The target is the glucose-specific IIA component of the PTS system from Breznakia.

Target sequence: MLFKRSQKNEIYAPVDGIYVKQELINDPTYATTIMGVGCGVRPANNIVKSPVDGEIMMVFPTGHAVGLKRKDGVEILIHIGIDTVNLQGKGFTTLVKQGDKVNVGAELVRFDQEIIKQNDLDPTVIVIFTNTNGHEITLHNESESITTRDVIADVK

Starting minibinder sequence: EEEELAARVKDLIEYFAKKYGVEVDEKQRSFLTYLVRVAVKVAKELEDEDEEEIVERIFLALFR

The two are predicted to dock like this:
């Protein structure tokens, strides 16, 4: 049935790790809401997965950033690490391309956080809701330790 | 008008790409389009704010 699947209002964590409140992200722009509300995850592993069912809007050539859009028009930016464009793609493997349709849990980017750390960079994975499309985003922050099966936000 | 804002934002992004030594070629077209969309949205929401400063902050955030 074409309309049997309801649009999920739950946004999942993009990587296993430790939840980071937005204001504690060590970046002067992402730590504010200028680009949208969001949060971070200090990663415990090396694979970024889709937090949503949606479409890949953008993959940065170095692999450190991916933009996604849900069917309801909500857009999400995932930024892997801080200053990680400086690695010029070293340690990053993109597994998707612009236009790909993905479900929650789809593997998007494999990254080597040891390479990030060896270059004295912060590996925190940042999630920003760059376009709410008139929806209300409610962030969850009840657990410090999270996995990609945990909900980090609701869309209303 | 929104077309005028989008044109100004695109010009600023090209200026900052040059300023920060970021090469912009055809392979990078989709993320430039994405960057312009994000910057226009933010600039619209922050009325009377310094448009140039806002676009620079967004440019640097995405290119870090």
């Amino acid at each position: 049935m074409l309309f049997k699947r309801s649009q999920k209002n739950e946004i999942y964590a993009p990587v296993d790790g430790i939840y980071v409140k937005q204001e504690l992200i060590n970046d002067p722009t992402y730590a504010t809401t200028i680009m949208g509300v969001g949060c971070g995850v200090r990663p415990a592993n090396n694979i970024v997965k889709s937090p949503v069912d949606g479409e890949i809007m953008m993959v940065f050539p170095t692999g450190h950033a991916v933009g996604l859009k849900r069917k309801d028009g909500v857009e999400i930016l995932i930024h892997i690490g801080i200053d990680t464009v400086n690695l010029q793609g070293k340690g990053f493997t993109t597994l998707v391309k612009q236009g790909d349709k993905v479900n929650v849990g789809a593997e998007l980017v494999r990254f080597d956080q040891e390479i990030i750390k060896q270059n004295d960079l912060d590996p925190t994975v940042i999630v920003i809701f760059t376009n709410t499309n008139g929806h209300e985003i409610t962030l969850h922050n009840e657990s410090e330790s999270i996995t990609t099966r945990d909900v980090i936000a609701d869309v209303k | 008008e929104e077309e005028e804002l989008a044109a100004r934002v695109k010009d600023l992004i090209e200026y900052f790409a040059k300023k920060y030594g970021v090469e912009v070629d055809e392979k990078q077209r989709s993320f430039l389009t994405y960057l312009v969309r994000v910057a226009v949205k933010v600039a619209k929401e922050l009325e009377d704010e310094d448009e140039e400063e806002i676009v620079e902050r967004i440019f640097l955030a995405l290119f870090r």

All structures and binding changes here are computed predictions, not measurements.

What happens when the binder has lysine in place of Phe31 and glutamine in place of Ala61?

Result: Predicted affinity decreases sharply. Phe31 lies against the target's Met58, Phe60 and Pro61, a nonpolar patch that probably suits a charged lysine poorly. Ala61 touches the target's Thr29 and Tyr30. The mutant cannot be placed reliably, so its contacts are unknown.

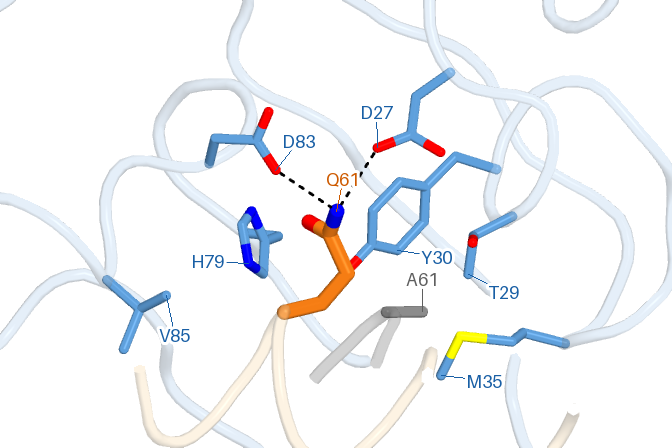
Glutamine (orange) in place of Ala61 (gray), near the target's Thr29, Tyr30 and His79 (blue). Dashes in these pictures mark polar contacts in a single prediction; the discussion ignores those that don't recur across predictions.

What about phenylalanine in place of Ala61 with proline in place of Leu62?

Result: The mutant ranks worse than the starting design, and its position is uncertain. Leu62 contacts the target's Met35 and Leu77, and its backbone hydrogen-bonds to target His64. Proline may distort this end of the binder's third helix.

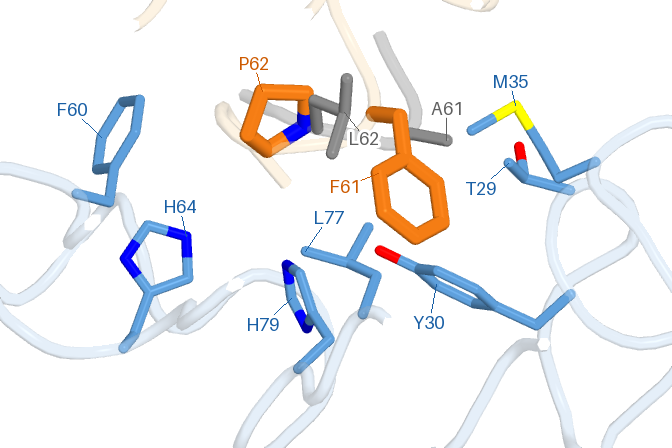
Phenylalanine at 61 and proline at 62, with the target's Tyr30, Met35 and His64.

How does serine in place of Arg57 fare alongside tyrosine in place of Ile58?

Result: The pair is predicted to weaken binding. Arg57 hydrogen-bonds to the backbone of target Pro28, which serine is probably too short to reach, and Ile58 rests on target Met35. No dependable pose shows what replaces these contacts.

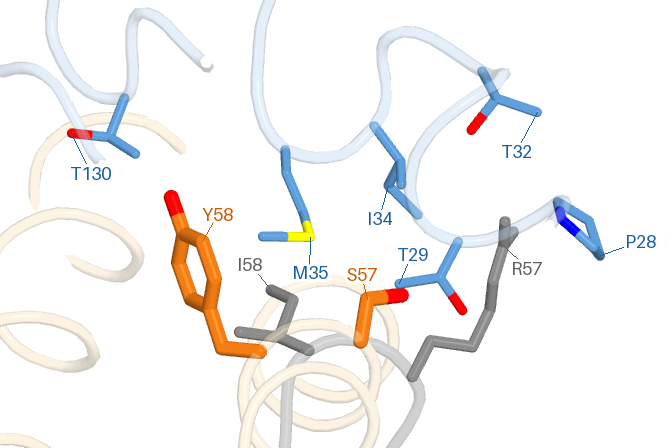
Serine at 57 and tyrosine at 58, with the target's Pro28 and Met35.

What follows from tyrosine in place of Arg37 and leucine in place of Val42?

Result: Predicted affinity decreases steeply, with no trustworthy pose. Tyrosine lacks the charge for Arg37's salt bridge to target Glu75, and leucine may be too bulky where Val42 meets target Ile34.

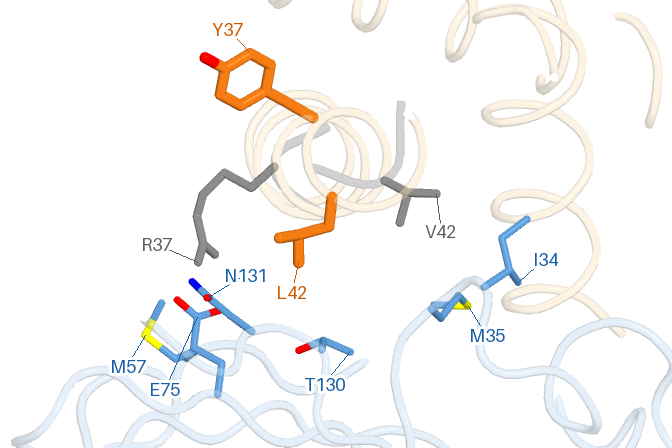
Tyrosine at 37 and leucine at 42, overlaid on the earlier pose, with the target's Glu75 and Ile34.

Suppose the binder takes isoleucine in place of Leu46 and methionine in place of Ile58?

Result: This mutant ranks far worse. The original residues touch the target's Ile34 and Met35, respectively. Both replacements stay hydrophobic, so shape may matter, but the unresolved pose leaves the cause open.

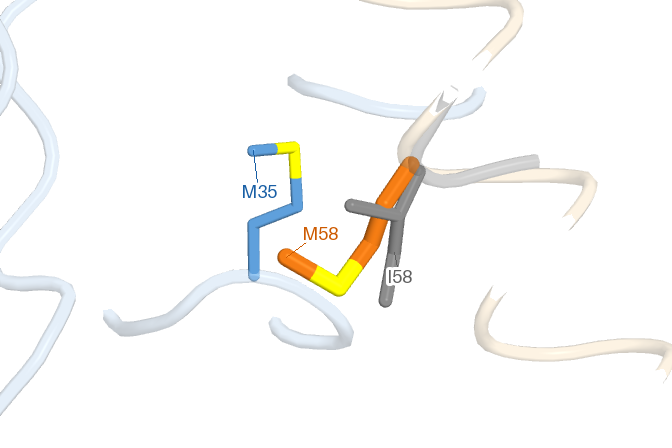
Methionine at 58, with the target's Met35.

What about asparagine in place of Lys41, serine in place of Val42 and asparagine in place of Ile58?

Result: Predicted affinity decreases, and the placement is unreliable. Lys41 hydrogen-bonds to the backbone of target Thr130, perhaps beyond asparagine's reach. The other mutations put polar groups where nonpolar ones cover the target's Ile34 and Met35, probably a poor match.

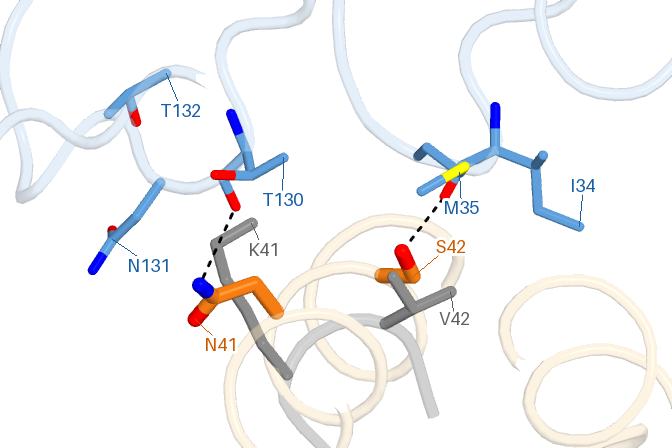
Asparagine at 41 and serine at 42, with the target's Ile34, Thr130 and Asn131.

How does the binder fare with tyrosine in place of Phe31 and arginine in place of Ala61?

Result: These mutations are predicted to strengthen binding, and both carry forward into the best design so far. Arg61 keeps alanine's contacts with the target's Thr29 and Tyr30 and adds a salt bridge to Asp27. Tyr31 lies against the target's Met57, Met58 and Phe60.

The binder also shifts: its Tyr34 gains a hydrogen bond to target Asn131, while its Arg37 loses the salt bridge to Glu75. The new charge pairing plausibly helps, though neither mutation is tested alone.

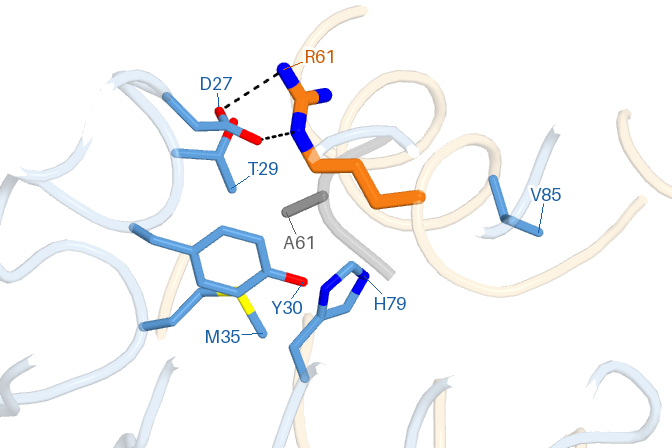
Arginine at 61, with the target's Asp27, Thr29 and Tyr30.

What does methionine in place of Leu62 do together with tyrosine in place of Arg64?

Result: The mutant ranks worse than the best design so far. Met62 keeps leucine's contact with target Phe60 and adds His79. However, Arg64 had rested on target Val85 and hydrogen-bonded to Asn86, and tyrosine only grazes them, a loss that may outweigh the gain.

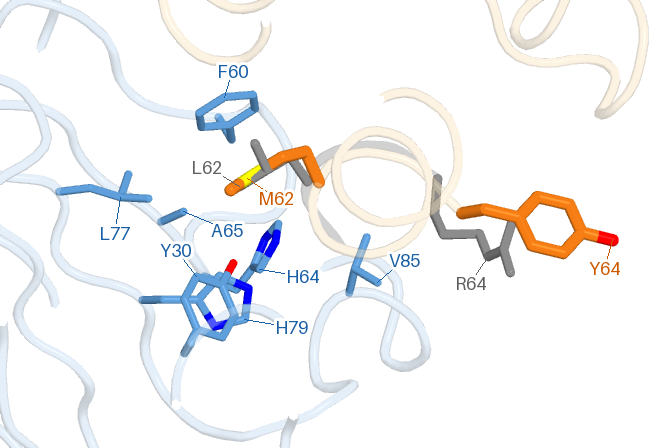
Methionine at 62 and tyrosine at 64, with the target's Phe60, His79 and Val85.

What about phenylalanine in place of Tyr31 and isoleucine in place of Val38?

Result: Predicted affinity decreases greatly, and no reliable pose emerges. Tyr31 loses its hydroxyl, while Val38, which only brushes target Ile34, grows. The starting design accommodates phenylalanine at 31, so crowding at 38 is possible, but the effects cannot be separated.

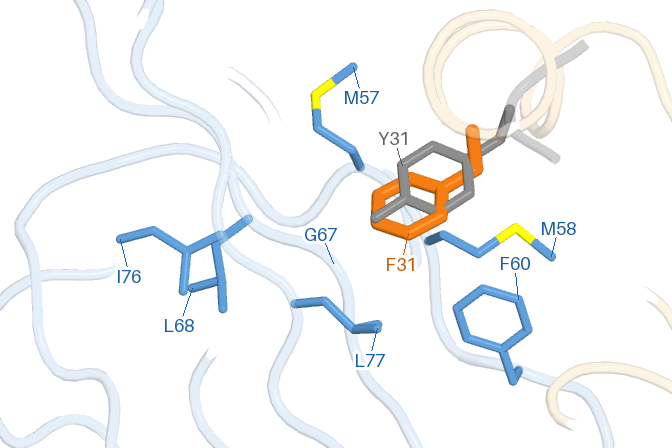
Phenylalanine at 31, with the target's Met57, Met58 and Phe60.

What comes of arginine in place of Tyr34, leucine in place of Ile58 and isoleucine in place of Arg64?

Result: The combination is predicted to weaken binding. Arg34 trades tyrosine's hydrogen bond to target Asn131 for a salt bridge to Glu75, but sits near the target's Lys69, which may repel it. Leu58 still touches target Met35, while Ile64 loses the hydrogen bond to target Asn86.

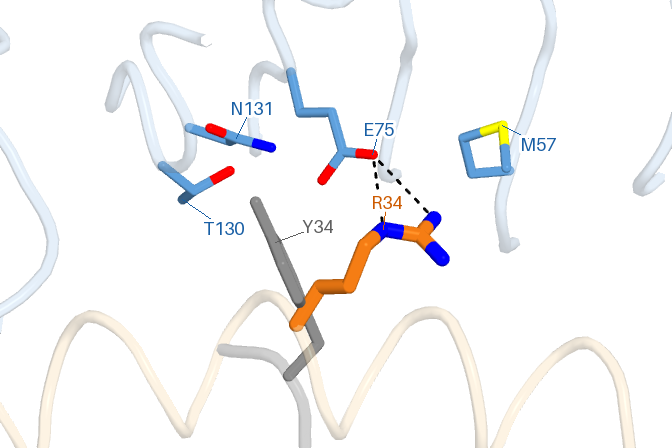
Arginine at 34, with the target's Glu75 and Asn131.

How about tryptophan in place of Tyr31 and tyrosine in place of Arg57?

Result: This pair ranks much worse, and where the binder sits is unclear. Arg57 now hardly reaches target Thr29, so it has little contact to lose. Tryptophan may be too large for Tyr31's site beside the target's Met58 and Phe60.

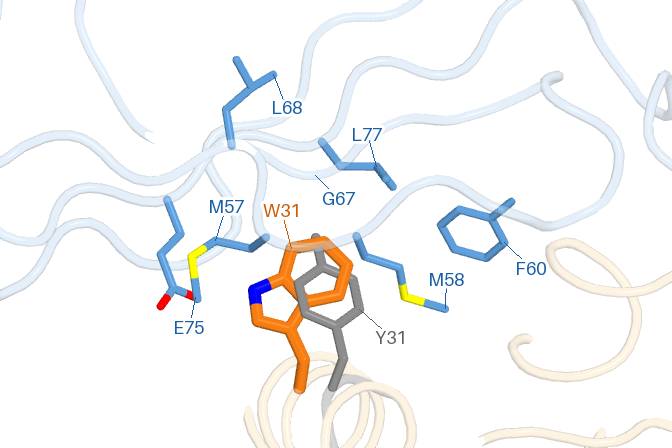
Tryptophan at 31, with the target's Met57, Met58 and Phe60.

What happens with tyrosine in place of Gln28 and tryptophan in place of Leu62?

Result: A large decrease in affinity is predicted. Gln28 touches target Met58, and Leu62 touches target Phe60. Either new ring could crowd the interface, though without a dependable pose this is conjecture.

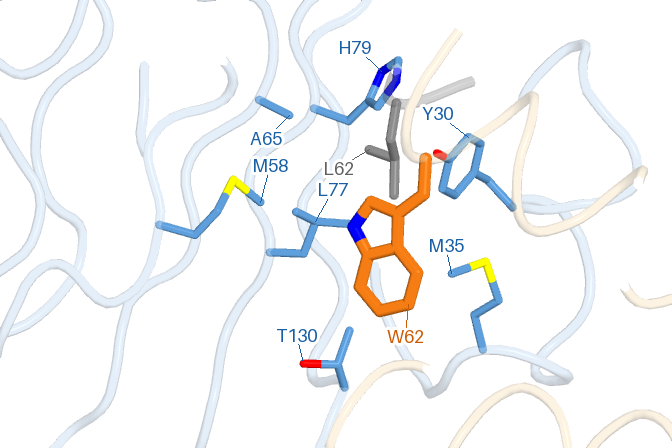
Tryptophan at 62, with the target's Ala65, Leu77 and His79.

And glutamine in place of Tyr34 with valine in place of Leu60?

Result: Predicted affinity decreases. Gln34 only skims the target's Glu75 and Asn131, losing tyrosine's packing and hydrogen bond, and the binder's Arg61 loses contact with target Tyr30. Position 60 scarcely meets target Val85 either way, so the missing ring seems the likelier cause.

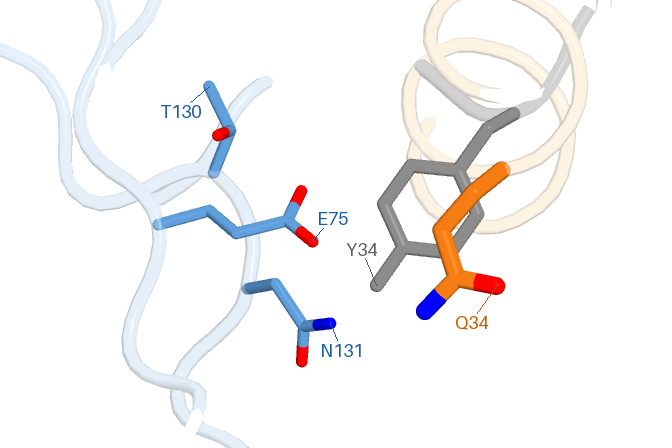
Glutamine at 34, with the target's Glu75 and Asn131.

What about isoleucine in place of Lys27, histidine in place of Tyr31 and aspartate in place of Ala39?

Result: The mutant ranks far worse and has no reliable placement. Lys27 makes only glancing contact. Histidine offers less hydrophobic surface to the target's Met58 and Phe60, and aspartate puts a charge near its Ile34 and Met35; either could be costly.

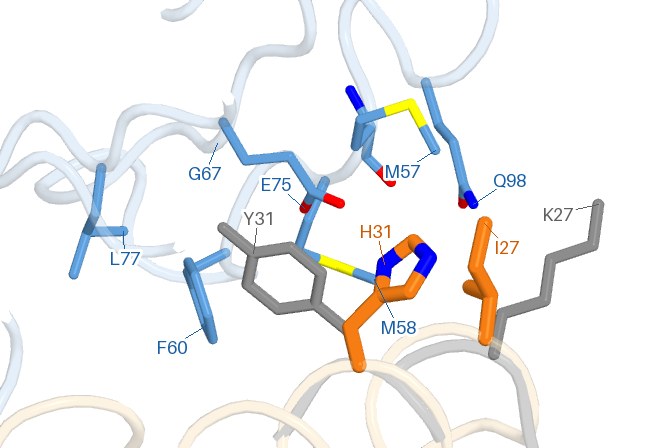
Histidine at 31 and isoleucine at 27, overlaid on the earlier pose, with the target's Met58, Phe60 and Gln98.

How do arginine in place of Glu45 and phenylalanine in place of Leu62 fare?

Result: Predicted affinity increases, making this the best design so far. Glu45 had no stable contact, whereas Arg45 hydrogen-bonds to the target backbone at Ile34 and Met35. Phe62 extends leucine's contact with target Phe60 to Ala65, Leu77 and His79, suggesting that its flat ring fills this site well. The binder shifts, moving its Tyr34 from target Asn131 onto Met58 and Phe60. Either mutation, or both, could account for the gain.

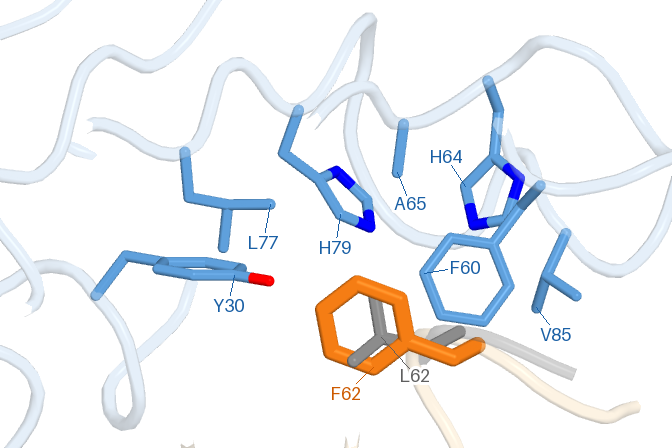
Phenylalanine at 62, with the target's Phe60, Ala65, Leu77 and His79.

What follows from glutamate in place of Ala6, arginine in place of Lys41 and alanine in place of Val42?

Result: The mutant ranks better and becomes the best design so far. Arg41 keeps lysine's contact with target Asn131 and adds a salt bridge to Glu75. Ala42 still touches target Ile34 but leaves Met35, and the binder's Tyr34 and Arg37 gain contact with target Met57. Position 6 has no lasting target contact before or after. The salt bridge may help, as may the room alanine frees.

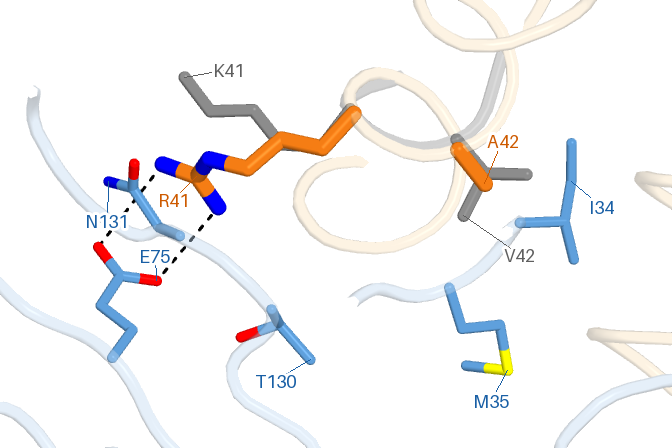
Arginine at 41 and alanine at 42, with the target's Ile34, Glu75 and Asn131.

What about leucine in place of Ile54 and glutamate in place of Arg57?

Result: These mutations are predicted to weaken binding considerably. Leu54 meets target Ile34 more fully, while Glu57 loses arginine's faint contact with the target's Pro28 and Thr29. The binder shifts, and its Tyr34 and Arg37 leave target Met57. That rearrangement may matter, as the local changes hardly explain so large a drop.

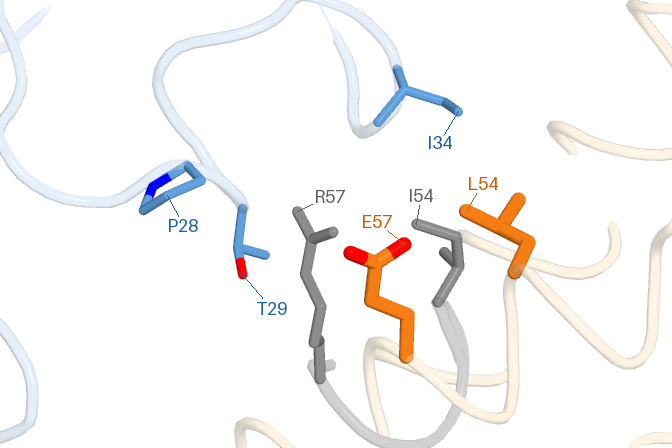
Leucine at 54 and glutamate at 57, with the target's Pro28, Thr29 and Ile34.

The best design overall carries Glu6, Tyr31, Arg41, Ala42, Arg45, Arg61 and Phe62. It ranks far better than the start, and its interface is predicted with confidence.

Final sequence: EEEELEARVKDLIEYFAKKYGVEVDEKQRSYLTYLVRVAVRAAKRLEDEDEEEIVERIFLRFFR

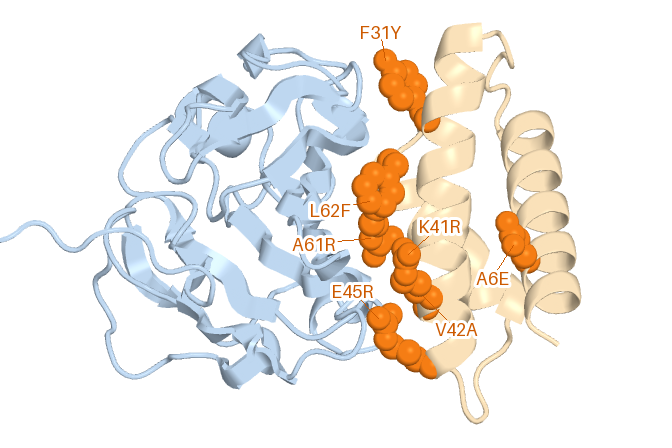
The final complex, with the target pale blue, the binder pale orange and the changed side chains as orange spheres.

What does this target want from a binder?

The predictions favor an aromatic center: tyrosines at binder positions 31 and 34 over the target's Met58 and Phe60, and phenylalanine at 62 against its Leu77 and His79. Beside these, nonpolar Ala42, Leu46 and Ile58 cover the target's Ile34 and Met35. Arginines suit the edges, with 61 pairing with target Asp27, 37 and 41 with Glu75, and 45 bonding to the target backbone.

The predictions discourage lysine or histidine at 31, tryptophan at 31 or 62, proline at 62, losing the ring at 34, polar residues facing the target's Ile34 and Met35, and replacing Arg57 or Arg64. Every mutation is tested in combination, so these preferences for individual positions remain inferences.